# Editing a minibinder against an archaeal cytidylate kinase

The surface covered by the binder was a mostly helical region of an archaeal cytidylate kinase, where nonpolar patches lay among many charged side chains. The binder, a 73-residue minibinder with three helices, met it through all three and through its N-terminal loop.

Target sequence: MIITISGTPGSGKSTVAKAVAKEFKLKHYSAGDFMREMAAERGISLEELSKLAEEDISVDREIDARNKRLAKEDNFIIDSRLAFHFLPKAIKIFLKVNPKIAAKRIWKDIQDKKRMVEIFKSEKEVLGGILARQRSDVSRYKKYYNLDYLDEKNYDFVLDTSKLNLQESIEETLKFIRKKII

Starting binder sequence: VRPSSPAFWDLMFEDFADRLEDFLSKSSDDGSDDASKLAKSFLKKFYKAFEKGNFDEARKLFLKFYKKFKKLL

Folding the sequences together gives this model.
């Protein structure tokens, strides 16, 4: 069983993926795990690999080769926004969240009257950053892959986490997966 | 001049944001310890770089944060 999980910032993607992995005894991969493994295989730091990636297309070709090898594996969940594209036979899950709720989840502060003004300012700045990051991701993914990762037609299951806590998001995701494998 | 490696940086930016968000979710609710305050500052600056369309700044912030907090990631 192969599962991909994509999501927008603040949706709880990584936490839900780890919970699904535990429930179904799946290996869990994250977006960064392959980069850390690649650096280790080359005997260099991740910082050194990042410098190579700016000048050497072989880093991108190695990422593509890893995606092809991953398609031959079984019994894993991968927590990465574009994995649905590289794993067409996977169960494809998308977690979304209202960007205002995402900003609130990411930027918590102490509750007092003075901090209520600071909370609002920081949440507004984080909201602006989330929206800019999302616009940038959509633009780059369209340019490089001809993809829209926000298109819900890409996925077998779309969950809006805006009104769910993490446990409820996990339960709804587990419920879908159990129904799919029966 | 060869183009940047967009696939590498897309994955690294996704990982950076995910790790900061995960770290902050495990820190104290008031966010008062020094590591939490620094992580919030980096995350805010990182998202602001995307708001300005300055991806070189986002990359530099990632590398600076990683050097300071690699034991936390």
């Amino acid at each position: 069983m192969i599962i991909t999980i994509s999501g927008t910032p603040g949706s709880g993607k990584s936490t839900v993926a780890k919970a699904v992995a535990k429930e179904f005894k799946l290996k869990h991969y994250s977006a960064g795990d392959f980069m850390r493994e690649m650096a280790a295989e080359r005997g260099i730091s991740l910082e050194e690999l990042s410098k190579l990636a700016e000048e050497d297309i072989s880093v991108d070709r190695e990422i593509d080769a890893r995606n092809k090898r991953l398609a031959k594996e079984d019994n894993f969940i991968i927590d990465s926004r574009l994995a649905f594209h590289f794993l067409p036979k996977a169960i494809k899950i998308f977690l979304k969240v209202n960007p205002k709720i995402a900003a609130k989840r990411i930027w918590k502060d102490i509750q007092d009257k003075k901090r209520m003004v600071e909370i609002f300012k920081s949440e507004k700045e984080v909201l602006g950053g989330i929206l800019a990051r999302q616009r940038s991701d959509v633009s780059r993914y369209k340019k490089y892959y001809n993809l829209d990762y926000l298109d819900e037609k890409n996925y077998d299951f779309v969950l809006d986490t805006s009104k769910l806590n993490l446990q409820e998001s996990i339960e709804e995701t587990l419920k879908f997966i159990r129904k799919k494998i029966i | 001049v060869r183009p940047s490696s967009p696939a590498f940086w897309d994955l690294m930016f996704e990982d950076f944001a995910d790790r900061l968000e995960d770290f902050l979710s495990k820190s104290s609710d008031d966010g008062s310890d020094d590591a939490s305050k620094l992580a919030k500052s980096f995350l805010k600056k990182f998202y602001k770089a995307f708001e300005k369309g300055n991806f070189d700044e986002a990359r530099k912030l990632f590398l600076k944060f990683y050097k300071k907090f690699k034991k936390l990631l």

All structures and binding changes described here came from prediction, and none was measured in the lab. Each candidate was built on, and compared with, the parent sequence, meaning the best design up to that point. Edited positions always belong to the binder.

## 1. F8N + L11H + L24F

The candidate F8N + L11H + L24F underperformed in silico. In the parent, helix 1 residues F8 and L11 shared the target's M35, with F8 also against L49 and A53, and L11 against A31 and I63. Binder L24 only grazed target I106. Putting polar groups on that nonpolar patch may have been costly, but the complex could not be modelled reliably and no edit could be singled out.

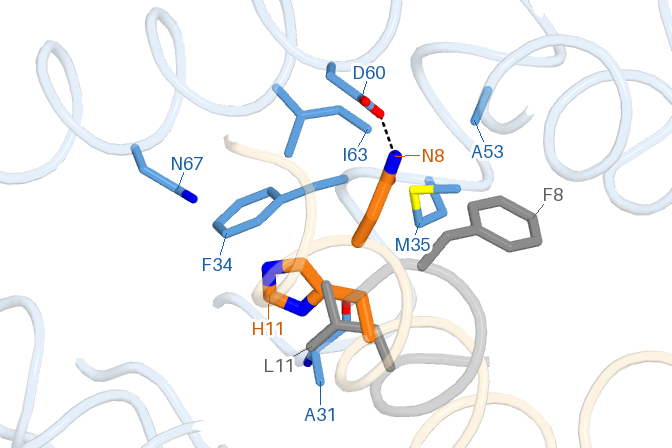
F8N and L11H near target A31, M35, A53 and I63, with old side chains in gray, new ones in orange and target residues in blue. The close-ups each come from a single predicted structure, whose polar contacts are dashed; the text goes by what most predictions agree on, which may be fewer bonds.

## 2. S5G

S5G, in the N-terminal loop, was predicted to improve binding. Serine had hydrogen-bonded to the backbone of target A53 and D56. Glycine kept the backbone-to-backbone bond with A53 and used its own backbone to bond to target D60, while binder R2 gained a salt bridge with target D64. Glycine's conformational freedom probably let the loop settle better. This candidate became the parent sequence.

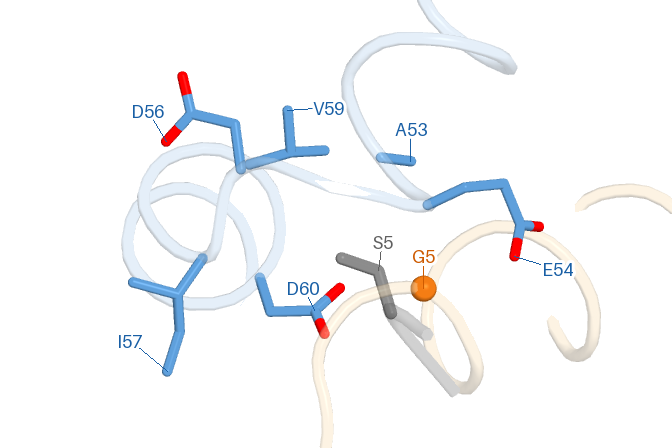
S5G beside target A53, D56 and D60.

## 3. V1Q

The predicted effect of V1Q was negative. Neither residue made a lasting contact from the binder's tip. However, binder G5 lost its backbone bond to target A53 and R2 stopped packing on target D60, suggesting an indirect disturbance of the loop.

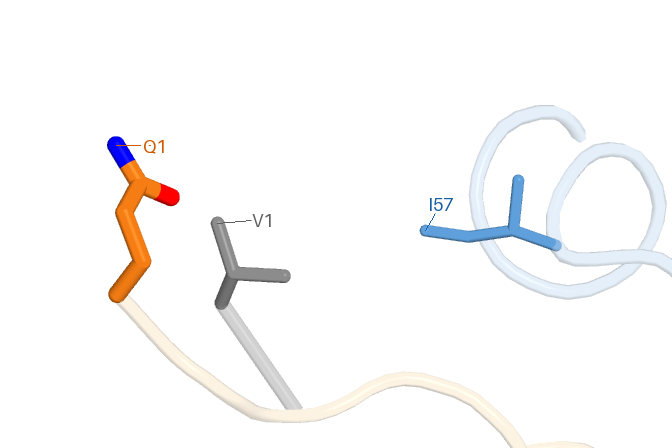
V1Q with target I57.

## 4. K40A + Y47F + Y66E

Together, K40A + Y47F + Y66E outperformed the parent in silico. On helix 2, K40 had rested on target W107, whereas alanine lay against I110 and I119. F47 kept the tyrosine's contacts with target G129 and I130 and exchanged R133 for F120, a more nonpolar setting. On helix 3, E66 still touched target L46 and added a salt bridge with target R36. The individual contributions were not separated, and all three edits were carried forward.

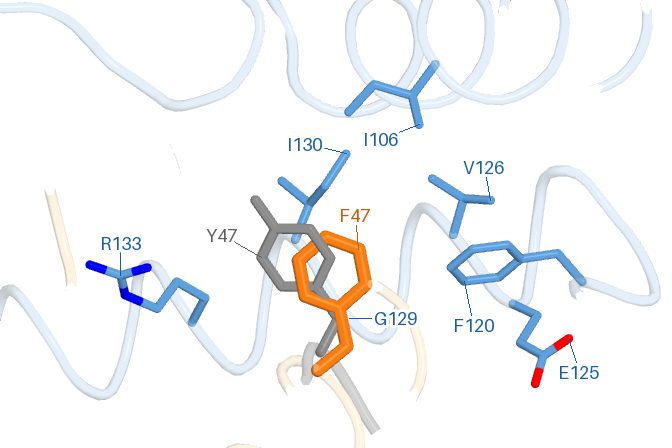
Y47F among target F120, G129, I130 and R133.

## 5. E66R

E66R was strongly disfavored by the calculation. Arginine still packed on target L46, but the salt bridge with target R36 was gone, and binder P6 and D10 lost contacts with target Y145. Replacing an attractive charge with a repulsive one beside R36 was the likely cause.

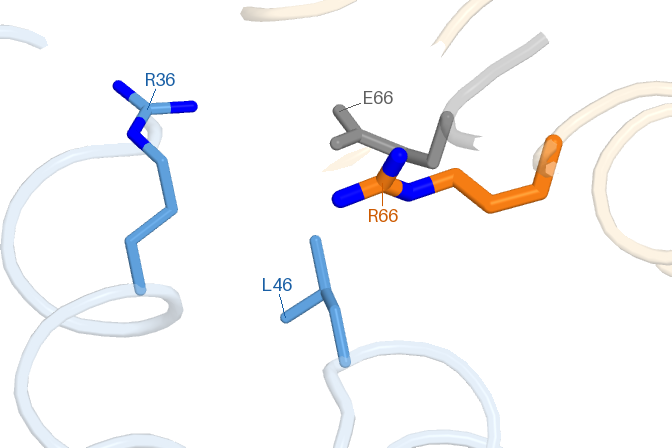
E66R next to target R36 and L46.

## 6. D18M

With D18M, the candidate was expected to be a weaker binder. The helix 1 aspartate had formed a salt bridge with target K13, despite lying near the like-charged D79. Methionine merely packed on target S14. The ion pair seemed to be worth more than relief from the neighbouring acid.

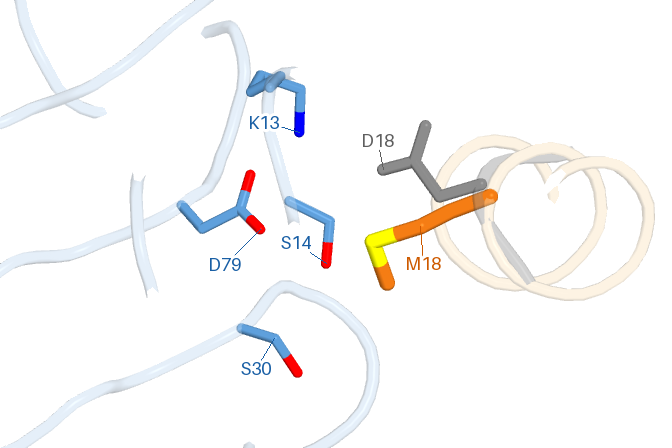
D18M near target K13, S14 and D79.

## 7. R19E

R19E was predicted to impair binding. The helix 1 arginine had sat close to target R36, so a charge reversal might have created an attraction, but glutamate found no stable partner. Farther away, binder R2, P3 and S4 lost contacts with target Y145, Y144 and I57, respectively. The local contacts did not explain the result.

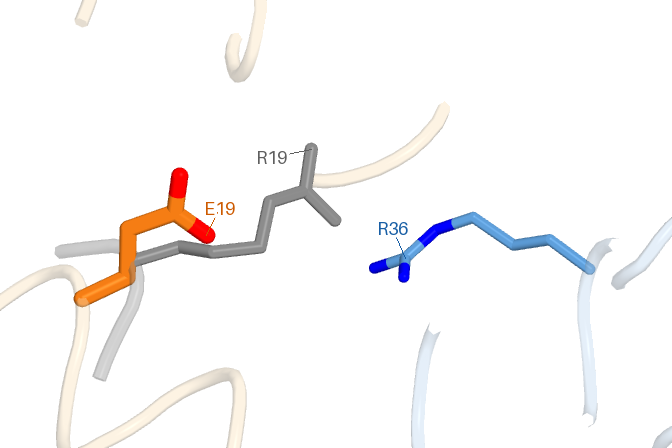
R19E with target R36.

## 8. D10W + A17W + E21S

Combining D10W + A17W + E21S in helix 1 had a large negative predicted effect. D10 had formed a salt bridge with target R140 and a hydrogen bond with Y145, whereas tryptophan only packed on S136 and R140. Position 17, previously just brushing target R133, now reached P9, I106 and I130. S21 gave up the glutamate's bond to the backbone of target G10. The added bulk apparently could not compensate for the lost polar contacts, though the edits could not be weighed separately.

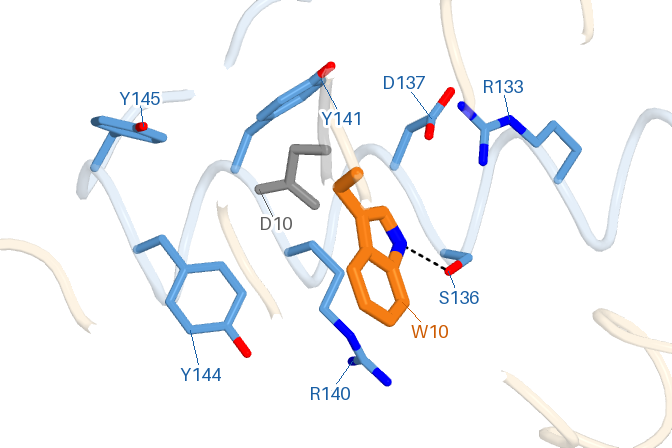
D10W among target S136, R140, Y141 and Y145.

## 9. L11A

The calculation favored L11A. Leucine had packed on target A31 and I63, and alanine lay against A31 and M35. Elsewhere, binder D15 gained a hydrogen bond with target S30, R2 packed on target Y144, and E51 on target G129. A smaller nonpolar side chain may have let helix 1 seat more comfortably, which would also fit the result with the bulky histidine in candidate 1. L11A joined the parent sequence.

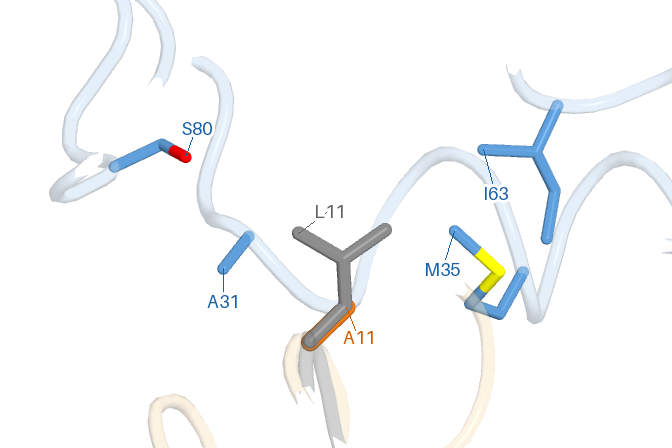
L11A facing target A31, M35 and I63.

## 10. V1Q + S4L + F47Y

V1Q + S4L + F47Y underperformed the parent in silico. Q1 again had no steady partner. L4 gave up serine's hydrogen bond to the backbone of target E54 and scarcely reached Y144, while Y47 kept the phenylalanine's contacts and added target R133. Binder R2 and G5 lost their bonds to target D60 and A53, respectively. These losses pointed toward the loop, without excluding a cost from the tyrosine.

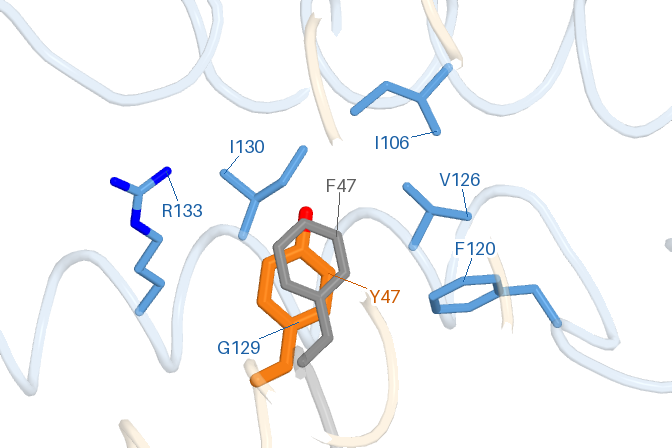
F47Y against target F120, G129, I130 and R133.

## 11. A7K

A7K was disfavored by the calculation. Near the start of helix 1, alanine had packed on target I63 and bonded through its backbone to Y145. Lysine formed a salt bridge with target D64, but binder R2 lost its own bridge to D64 and its packing on target Y144 and Y145. The new charge appeared to compete with an existing one for the same partner.

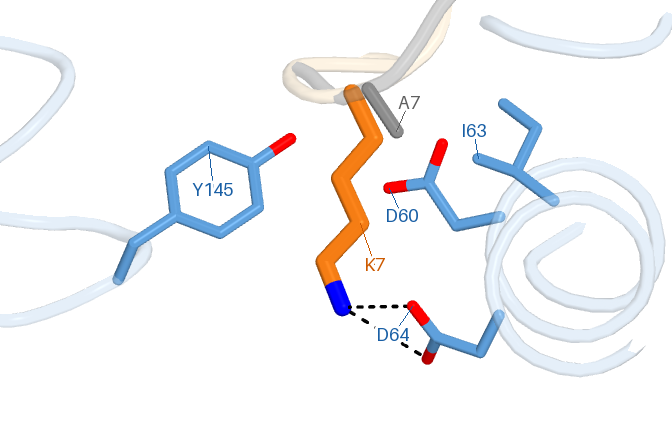
A7K near target D60, I63, D64 and Y145.

## 12. S4L

S4L alone was predicted to impair binding severely. Leucine packed on target A53 and E54 but could not replace the hydroxyl's bond to the E54 backbone. Binder R2 also lost target D64, Y144 and Y145, suggesting that serine helped to position the loop. The same edit had been part of a smaller predicted loss in candidate 10, so effects in this loop did not seem simply additive.

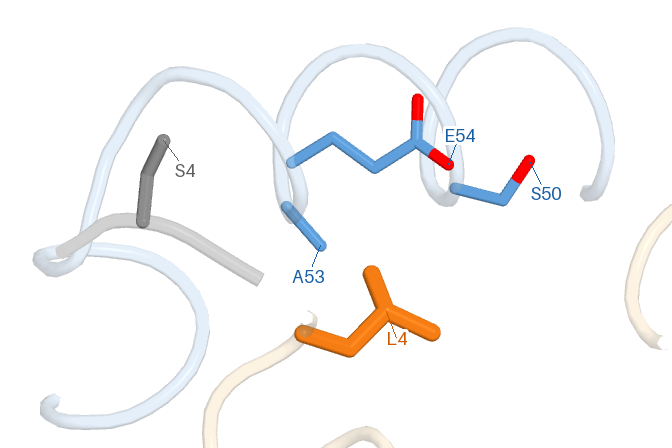
S4L beside target S50, A53 and E54, with the old binder laid onto the new pose.

## 13. D10V

The D10V candidate was expected to be a much weaker binder. Valine retained packing on target Y141, but neither the salt bridge with R140 nor the hydrogen bond with Y145. The backbone bonds from binder P6 and A7 to Y145 disappeared too. This single edit suggested that the carboxylate organized the surrounding polar network, consistent with candidate 8.

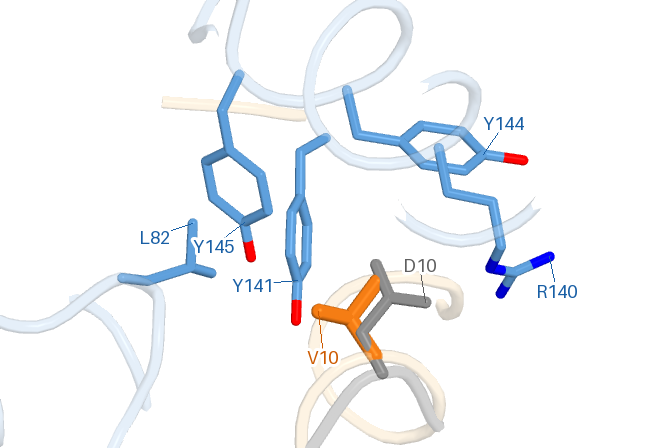
D10V among target R140, Y141, Y144 and Y145.

## 14. R19K

For R19K, the predicted effect was negative. Lysine kept a positive charge near target R36, and the only other change was new packing of binder L43 on target F120. The contacts offered no explanation for why arginine fared better than both lysine and glutamate.

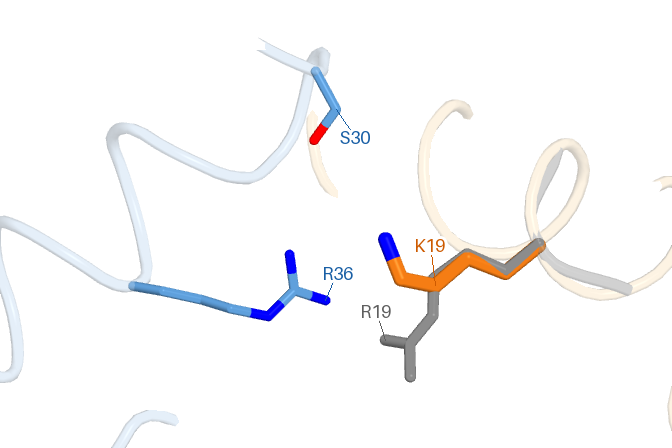
R19K near target S30 and R36.

## 15. D10Y + F47V + F55M

D10Y + F47V + F55M underperformed by a wide margin in silico. No trustworthy binding arrangement emerged, so the new contacts were unknown. The edits removed the acid paired with target R140, the helix 2 ring on target F120 and I130, and a helix 3 ring that also lay on R140. Losing D10 was a plausible contributor, given D10V, but was not isolated here.

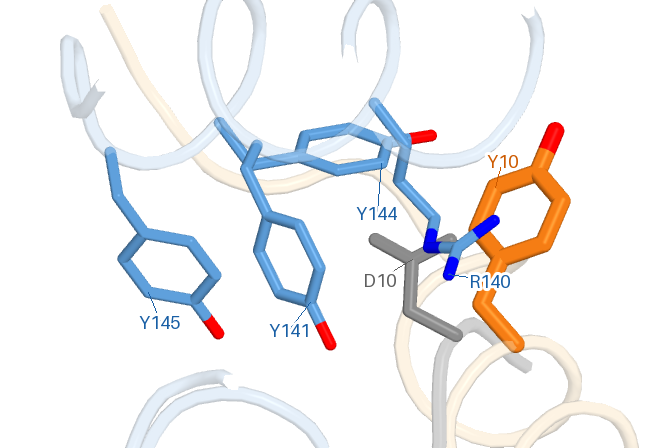
D10Y with target R140, Y141, Y144 and Y145.

## 16. F8L + E14I + F47L

The calculation strongly disfavored F8L + E14I + F47L. L8 kept target M35 and A53 and reached I63, but lost L46, L49 and S50. I14 packed on target R81, D137 and Y141, without the glutamate's salt bridge to K13 or hydrogen bond to the R81 backbone. L47 left target F120 and I130, touching G129 and R133. Reduced aromatic packing and the missing charge could each have contributed.

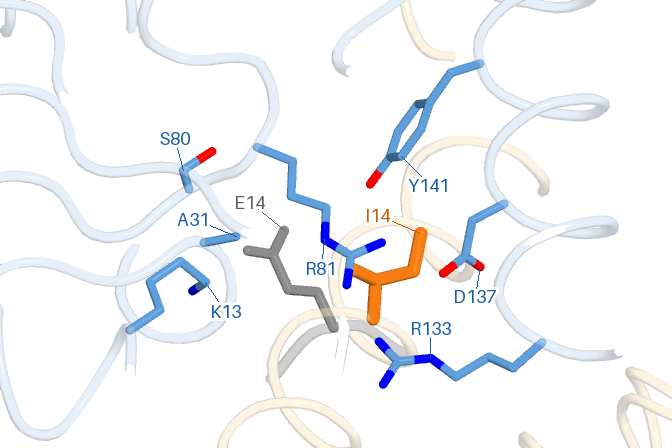
E14I near target K13, R81, D137 and Y141.

## 17. V1W

V1W was predicted to weaken binding. Valine had no regular partner, and tryptophan only skimmed target Y144, while binder R2 lost its salt bridge with target D60. As with glutamine, a larger first residue may have unsettled the loop while offering little in return.

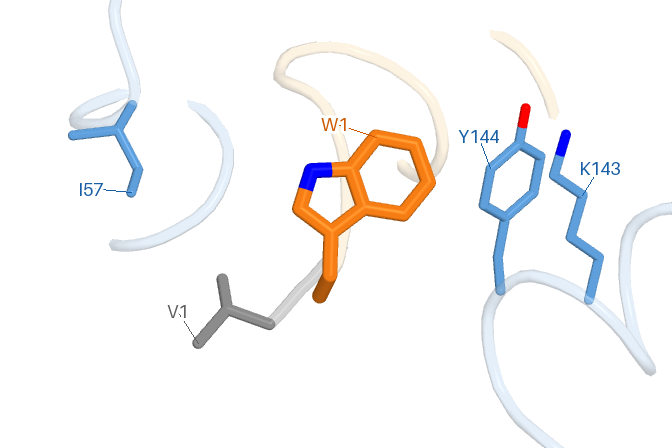
V1W with target I57, K143 and Y144.

## The final design

Candidate 9 was the best overall, carrying S5G + L11A + K40A + Y47F + Y66E. It greatly outperformed the starting design in silico, and its interface was predicted with confidence.

Final binder sequence: VRPSGPAFWDAMFEDFADRLEDFLSKSSDDGSDDASKLAASFLKKFFKAFEKGNFDEARKLFLKFEKKFKKLL

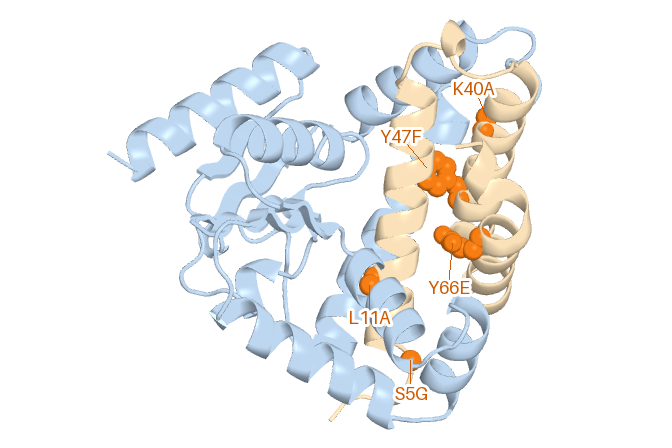
The whole final complex, with the target in pale blue, the binder in pale orange and side chains that differ from the start as orange spheres.

## What the predictions favored on this target

The predictions favored acidic binder residues facing the target's basic ones: D10 at R140 and Y145, D18 at K13, and E66 at R36. Single edits supported each, most strongly at positions 10 and 66. Binder E14 and D15 also paired with target K13 and R36, respectively, but were never edited alone.

In the N-terminal loop, the favored arrangement had a hydroxyl at position 4 bonding to the target's E54 backbone, glycine at 5, and R2 free to reach target D60 and D64. Small nonpolar residues suited the nearby helix, with A7 at target I63 and A11 at target A31 and M35. Binder F8 covered the patch around target M35 and L49, while F47 and A40 lay on target F120 and I130, and I110 and I119, respectively. Evidence for those three came only from combined edits.

The predictions argued against hydrophobic replacements for S4, D10 or D18, a positive charge at 7 or 66, and larger residues at position 1. They also favored keeping R19, even though its modelled position beside target R36 looked electrostatically unpromising.